Student: The target is a DUF2147 domain-containing protein from Bacteroidota, possibly just one domain of it. Its sequence is: MKYILLIALTFLFATQTRSHAKTLHTGSHVFTIQWISFNKASPGSVSIKSLGEDEYSIEGGQTDPATKEYVTIKGTFLDKGYTLKFNGRILSKINTINGGRPCERTGLSIFKATGTRKYWRLQQMLNCDGETTDYIDIFF

The starting design, an 86-residue minibinder, is: MDIEILRYKNKKTGKLKFVIEVNYLANEDILVEIDVSVTPNKFTIFKQELDLSTGEPRIKQVELEELDEDIRELVEFLIKKVRELM

Here is the predicted structure of the unmutated complex.
């Protein structure tokens, strides 16, 4: 009796975690930094292509042509469902942040999806200025 | 509704920052996400609305007074509580 109840509870938890997995689609995805998409600016985009197994390439960005502010991403990632293990370059330039200088994140980064959110968010959120928080999101 | 609170520490200065993330359905079509970045003497708030029928996000920086009353009260409480950890 006790073991049957424990097995049932374990099964329910396992099924709940599986329901949180995101199925990755290749092609165009919305890509944003929170500093740009204001006042009816179009969101950015990235192109995601399969490289085989759980590996993908990603390239694109968001640009505000009026202010010349931008975020770009180029590299590869391993799709782990809730987590994308990214390797490559993420570059942003926001006029009021980091003295208006580009902020480069090169190398390994983590994008994570949690809760009811419909995107993977960059976990290295601190800007190069060490103060500002950047929300850089790849939408489902 | 869900709430996440993330803590960051500047490696060079040792200064702490918290990010509070609140999301909820405003209705069956609109997911609202509130992102609050908190330091001891400053906070900033971004409101994101995602239209679930189109997948189109809209993001803007807001002041506390622009939030719905119940969400504003929650956000004010959370800001106060994370500041107690600084």

Where do they meet?

Tutor: The binder's strands lie across a target surface that includes Val30, Tyr119, Arg121, Tyr135 and Phe139 on strands, and Gln34, Trp35, Phe38, Thr114 to Lys118, Met125 and Thr133 in loops. All structures and binding effects here come from prediction, not laboratory measurement. Each variant carries a substitution in the binder and is compared with the incumbent, the best design so far.

Student: Relative to the starting design, is Val19Phe predicted to bind more tightly or more loosely?

Tutor: Much more loosely. Val19, on the binder's second strand, rests against target Tyr135. With phenylalanine, the model cannot place the binder confidently. The ring may be too bulky for that space.

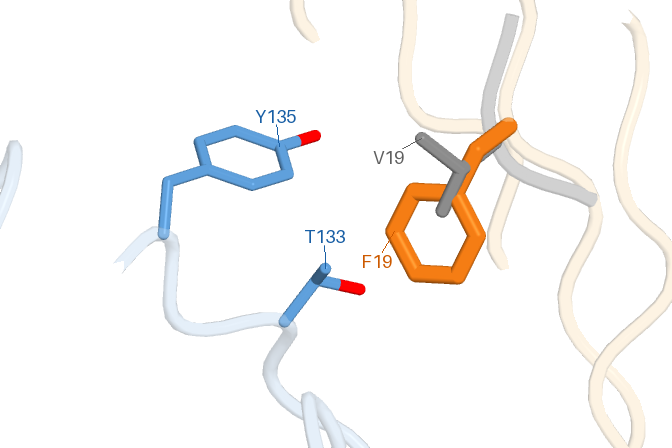
Val19Phe overlaid on the earlier design's pose near target Thr133 and Tyr135, with the old side chain gray, the new one orange and target residues blue. The close-ups each come from a single predicted structure, whose polar contacts are dashed; the discussion ignores those that don't recur across predictions.

Student: Does Glu4Tyr weaken or strengthen predicted binding?

Tutor: It strengthens it, and this variant becomes the incumbent. Glu4, on the first strand, hydrogen-bonds to target Thr114. Tyrosine lies against Thr114 and Gly115 and hydrogen-bonds to the Gly115 backbone, while binder Leu31 gains contact with target Arg117. Glycine leaves its backbone exposed, which probably suits a flat ring with a polar tip.

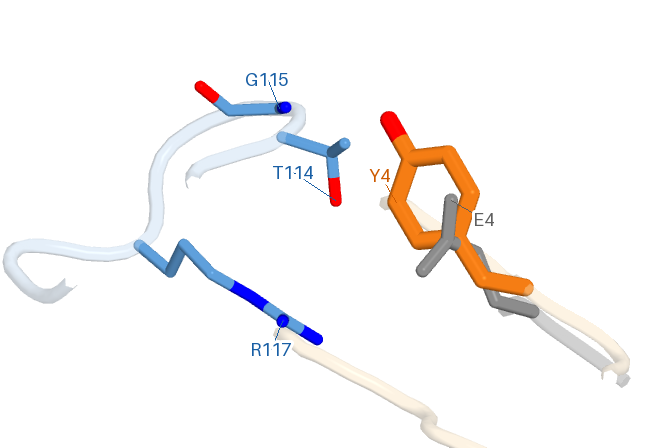
Glu4Tyr with target Thr114, Gly115 and Arg117.

Student: If we make Pro57Met, do we lose affinity?

Tutor: Yes, predicted affinity falls. Pro57, on the fifth strand, touches target Val30 and Phe139. Methionine keeps both and reaches Phe38, but other contacts disappear: binder Leu31 with target Arg117, Phe46 with Tyr135, and Gln48 with Phe139. The longer chain may nudge its neighbors out of position.

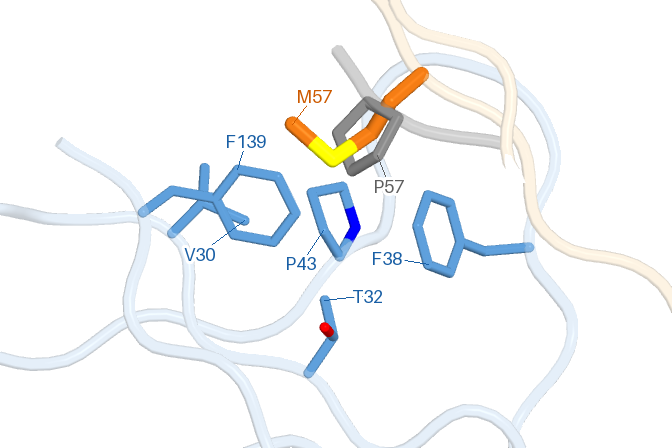
Pro57Met with target Val30, Thr32, Phe38, Pro43 and Phe139.

Student: Is Val19Lys a tighter or looser binder than the incumbent?

Tutor: Far looser, by prediction. In the incumbent, Val19 nestles against target Met125 and Tyr135; lysine yields no reliable binding arrangement. Like phenylalanine it outsizes valine, and it also brings a charge to a largely nonpolar spot.

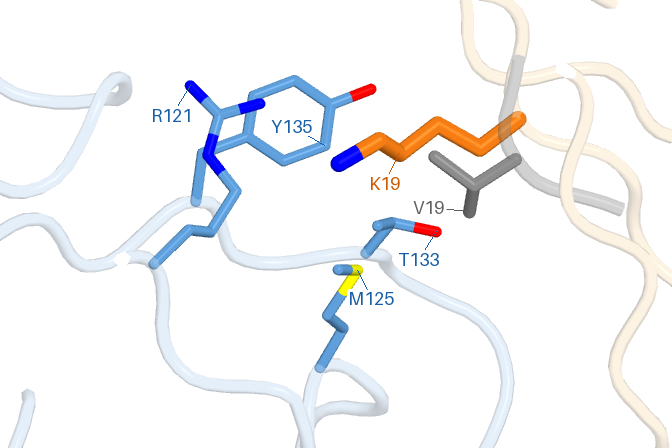
Val19Lys with target Arg121, Met125, Thr133 and Tyr135.

Student: Does Leu50Ile weaken or strengthen binding?

Tutor: It weakens predicted binding. Leu50, on the fourth strand, spans target Lys118 and Phe139, whereas isoleucine touches only Lys118. Several neighboring contacts shift, and binder Glu33 loses its salt bridge to target Arg117. Branching closer to the backbone seems to fit less well, despite the identical size.

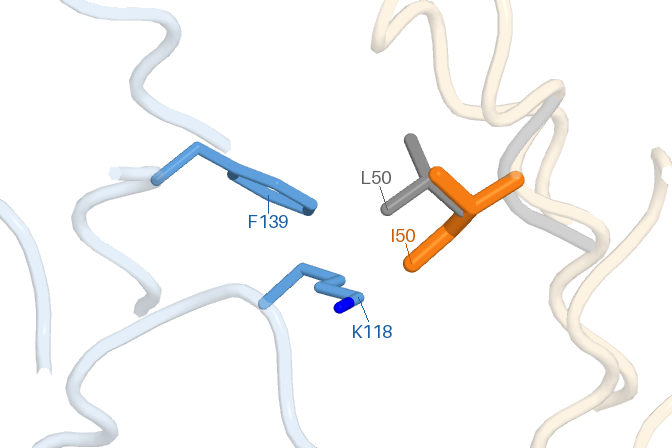
Leu50Ile with target Lys118 and Phe139.

Student: Would Asp35Asn cost us affinity?

Tutor: Yes, the model expects a drop. Asp35, on the third strand, forms a salt bridge with target Arg121 and leans on Tyr135. Asparagine keeps the Tyr135 contact but offers Arg121 only a neutral hydrogen bond. Binder Phe46 also loses Tyr135, among other shifts. With the shape so similar, the missing charge is the likely cause.

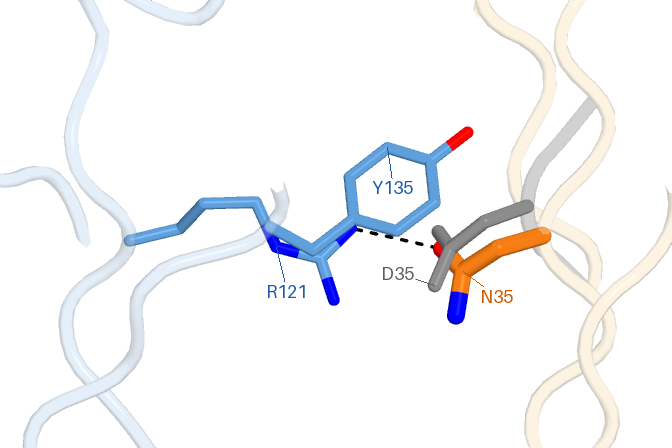
Asp35Asn with target Arg121 and Tyr135.

Student: Does Leu31Trp come out tighter or looser?

Tutor: Much looser in the prediction. Leu31, on the third strand, touches target Thr116 and Arg117. Tryptophan keeps those, adds Lys118 and Tyr119, and hydrogen-bonds to the Thr116 backbone, though binder Ser37 loses target Thr133. These contacts don't explain so large a loss; touching more of the target need not help.

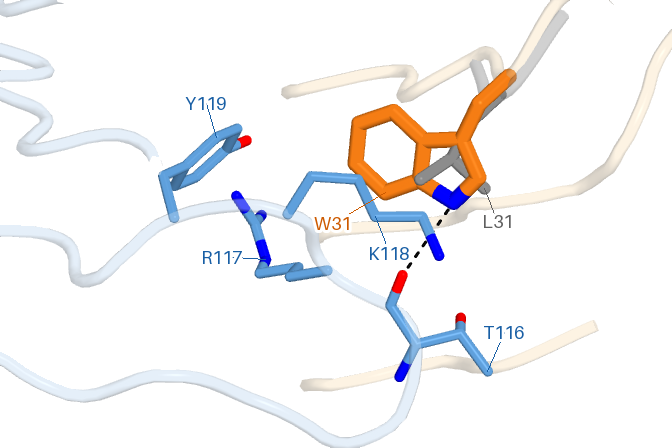
Leu31Trp with target Thr116, Arg117, Lys118 and Tyr119.

Student: Does Phe46Tyr strengthen the interaction or weaken it?

Tutor: It is predicted to weaken it greatly. Phe46, on the fourth strand, sits against target Gln34, Trp35 and Tyr135. With tyrosine, the binder's placement becomes uncertain. Only a hydroxyl is added, so perhaps this site has neither room nor a hydrogen-bond partner for it.

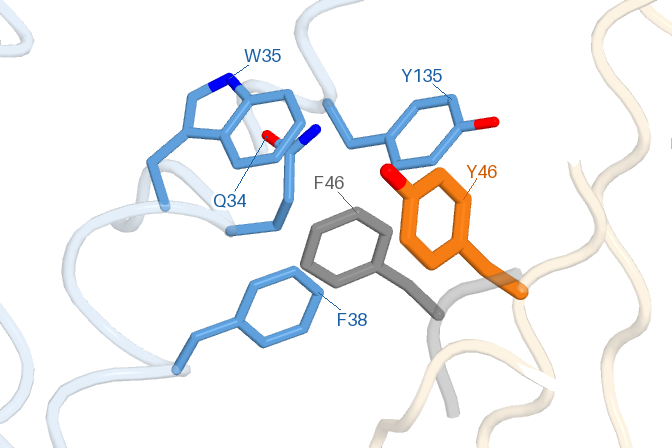
Phe46Tyr with target Gln34, Trp35, Phe38 and Tyr135.

Student: If we make Val19Met, is affinity lost?

Tutor: Yes, predicted affinity falls sharply. Where valine meets target Met125 and Tyr135, methionine leaves the model without a trustworthy complex. Methionine is nonpolar and flexible, so charge or rigidity cannot be the whole story here. Phenylalanine, lysine and methionine are all longer than valine, which suggests limited space.

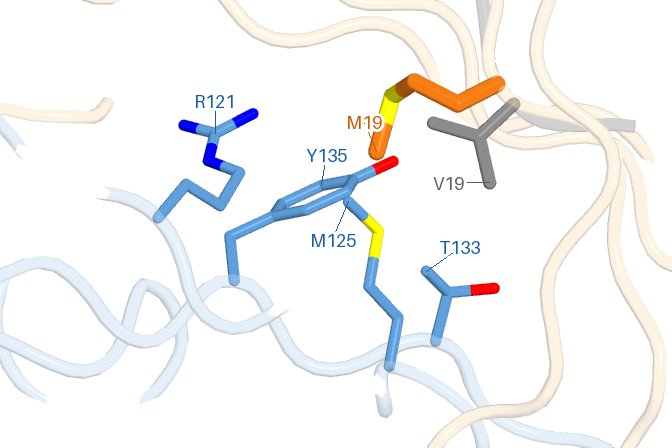
Val19Met overlaid on the earlier design's pose near target Arg121, Met125, Thr133 and Tyr135.

Student: Relative to the incumbent, is Asn23Leu tighter or looser?

Tutor: Tighter, as computed, so it joins Tyr4 in a new incumbent. Asn23, on the second strand, only grazes target Thr116 and Arg117. Leucine settles against Arg117, plausibly using the nonpolar stretch of that side chain. Binder Gln48 gains a hydrogen bond to target Tyr119, while Leu31 gives up Arg117 and Ser37 gives up Thr133.

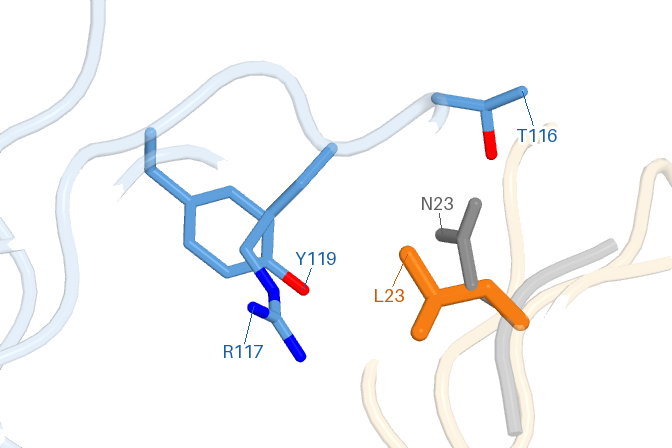
Asn23Leu with target Thr116, Arg117 and Tyr119.

Student: Does Val36Thr weaken or strengthen binding?

Tutor: The model has it weakening severely. Val36, on the third strand, hardly reaches target Tyr135, yet threonine gives no dependable complex. So faint a contact cannot explain that. Swapping a methyl for a hydroxyl might disturb the binder's own packing.

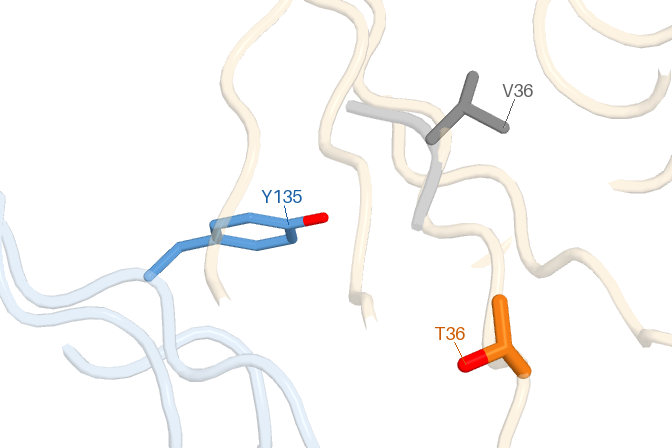
Val36Thr overlaid on the earlier design's pose near target Tyr135.

Student: Do we lose affinity with Tyr8Arg?

Tutor: Yes, it is expected to fall. Tyr8, on the first strand, hydrogen-bonds to the backbone of target Gln123 and lies against Met125. Arginine merely brushes both. Farther away, binder Ile59 gains target Phe38 and Pro57 loses Pro43. A flexible, charged chain apparently cannot replace a ring that both covers methionine and positions a hydroxyl.

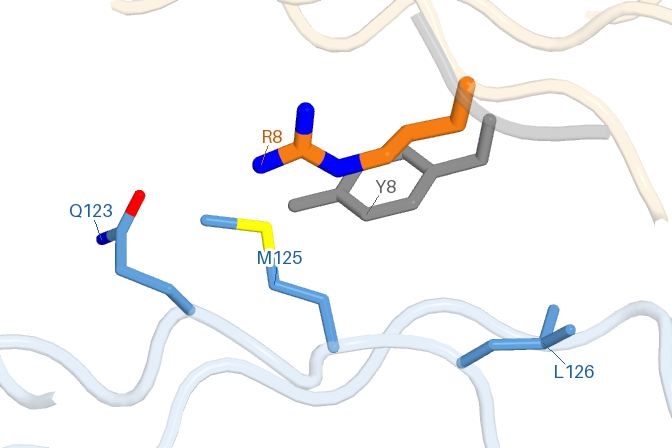
Tyr8Arg with target Gln123, Met125 and Leu126.

Student: Is Phe46Leu the tighter binder or the looser one?

Tutor: The looser, by a wide predicted margin. Leucine keeps target Gln34 and Tyr135 but trades Trp35 for Phe38. Binder Ile59 shifts from target Gln34 to Phe38, and Leu31 picks up Thr116 and Arg117. Losing the aromatic contact with Trp35 may matter, although tyrosine shows that a ring alone is not enough.

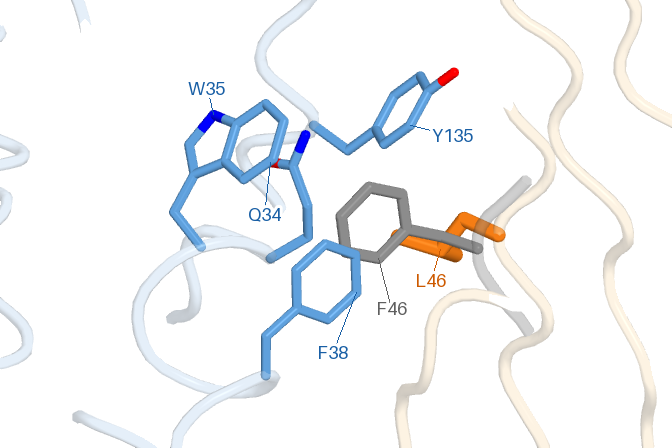
Phe46Leu with target Gln34, Trp35, Phe38 and Tyr135.

Student: Does Glu33Lys strengthen or weaken binding?

Tutor: It weakens predicted binding drastically. Glu33, on the third strand, forms salt bridges with target Arg117 and Arg121, and both touches and hydrogen-bonds to Tyr119. With lysine, no convincing arrangement emerges. Reversing the charge presumably turns attraction to those arginines into repulsion.

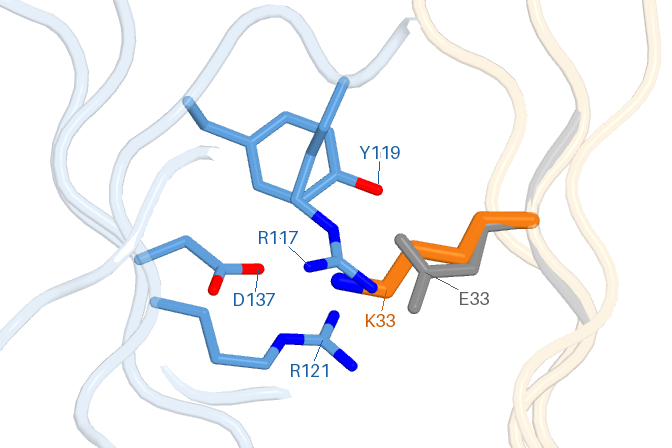
Glu33Lys overlaid on the earlier design's pose near target Arg117, Tyr119, Arg121 and Asp137.

Student: If we make Asp2Asn, does affinity drop?

Tutor: No, predicted affinity is about the same, and the incumbent stays. Asp2, on the first strand, hydrogen-bonds to the side chain and backbone of target Thr116. Asparagine only skims Gly115 and Thr116. Those bonds, so near the binder's terminus, appear to contribute little.

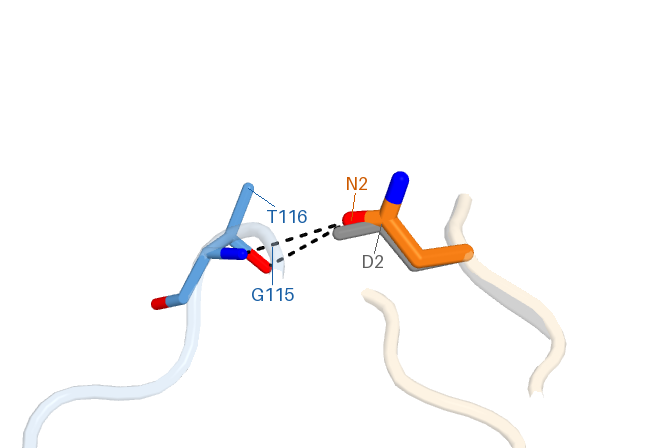
Asp2Asn with target Gly115 and Thr116.

Student: Is Lys17Leu tighter or looser than the incumbent?

Tutor: Much tighter, the model predicts, and it takes over as incumbent, retaining Tyr4 and Leu23. Lys17, on the second strand, touches target Leu126 and Glu131 and hydrogen-bonds to Thr133 and the Glu131 backbone. Leucine simply rests on Thr133. Meanwhile binder Val19 gains target Thr133, Asn10 packs against Gly130, and Leu50 reaches Tyr119. A shorter, uncharged side chain may let the surfaces fit more closely and avoid the cost of stripping water from lysine.

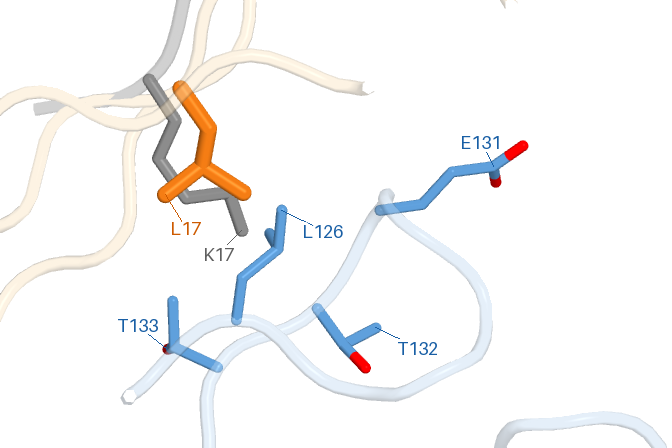
Lys17Leu with target Leu126, Glu131, Thr132 and Thr133.

Student: Does Phe46Ile weaken or strengthen binding?

Tutor: It weakens it in the prediction. Like leucine, isoleucine keeps target Gln34 and Tyr135 and exchanges Trp35 for Phe38. New contacts from binder Leu6 to target Met125, Ile59 to Ser37 and Gln61 to Phe38 evidently don't compensate. Together, the substitutions here suggest a preference for phenylalanine's plain aromatic ring.

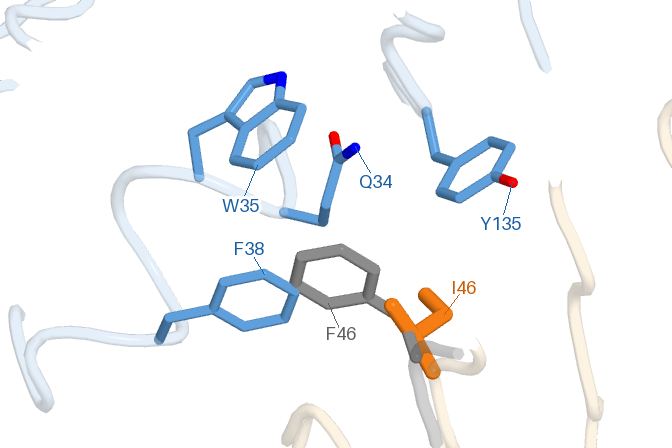
Phe46Ile with target Gln34, Trp35, Phe38 and Tyr135.

Student: Which design is best overall?

Tutor: The one carrying Glu4Tyr, Asn23Leu and Lys17Leu. It has a confidently modelled interface and is predicted to bind far better than the starting design. Its sequence is: MDIYILRYKNKKTGKLLFVIEVLYLANEDILVEIDVSVTPNKFTIFKQELDLSTGEPRIKQVELEELDEDIRELVEFLIKKVRELM

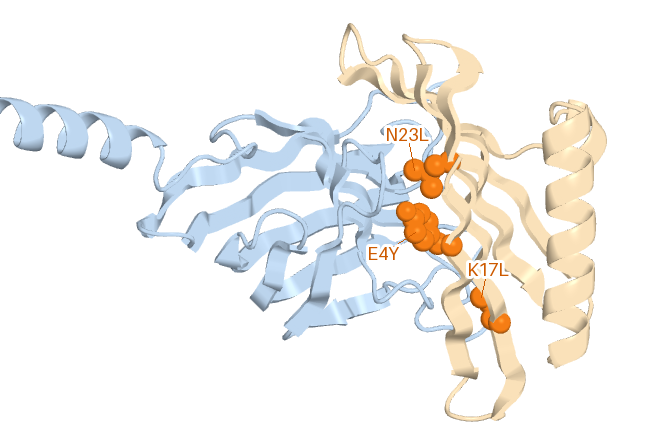
The whole final complex, with the target pale blue, the binder pale orange and the side chains that differ from the start as orange spheres.

Student: So what does this target want from a binder?

Tutor: The predictions favor acidic side chains facing its arginines: binder Glu33 against target Arg117 and Arg121, and Asp35 against Arg121. Binder Glu21 also pairs with both arginines, though no variant tests it.

Around those charges, they favor well-fitted packing. That means Phe46 against target Gln34, Trp35 and Tyr135, compact Val19 against Met125, Thr133 and Tyr135, and Leu50 and Pro57 by Phe139. Leucine suits binder position 17, over target Thr133, and position 23, over Arg117. Tyrosines at binder positions 4 and 8 combine packing with hydrogen bonds to the target's backbone, while position 2 tolerates asparagine.

The predictions argue against neutralizing Asp35, reversing the charge of Glu33, putting longer side chains at 19 or 57, or placing tryptophan at 31. They also disfavor arginine at 8 and seemingly conservative swaps at 36, 46 and 50. Shape and charge that match the target appear to matter more than the sheer number of contacts.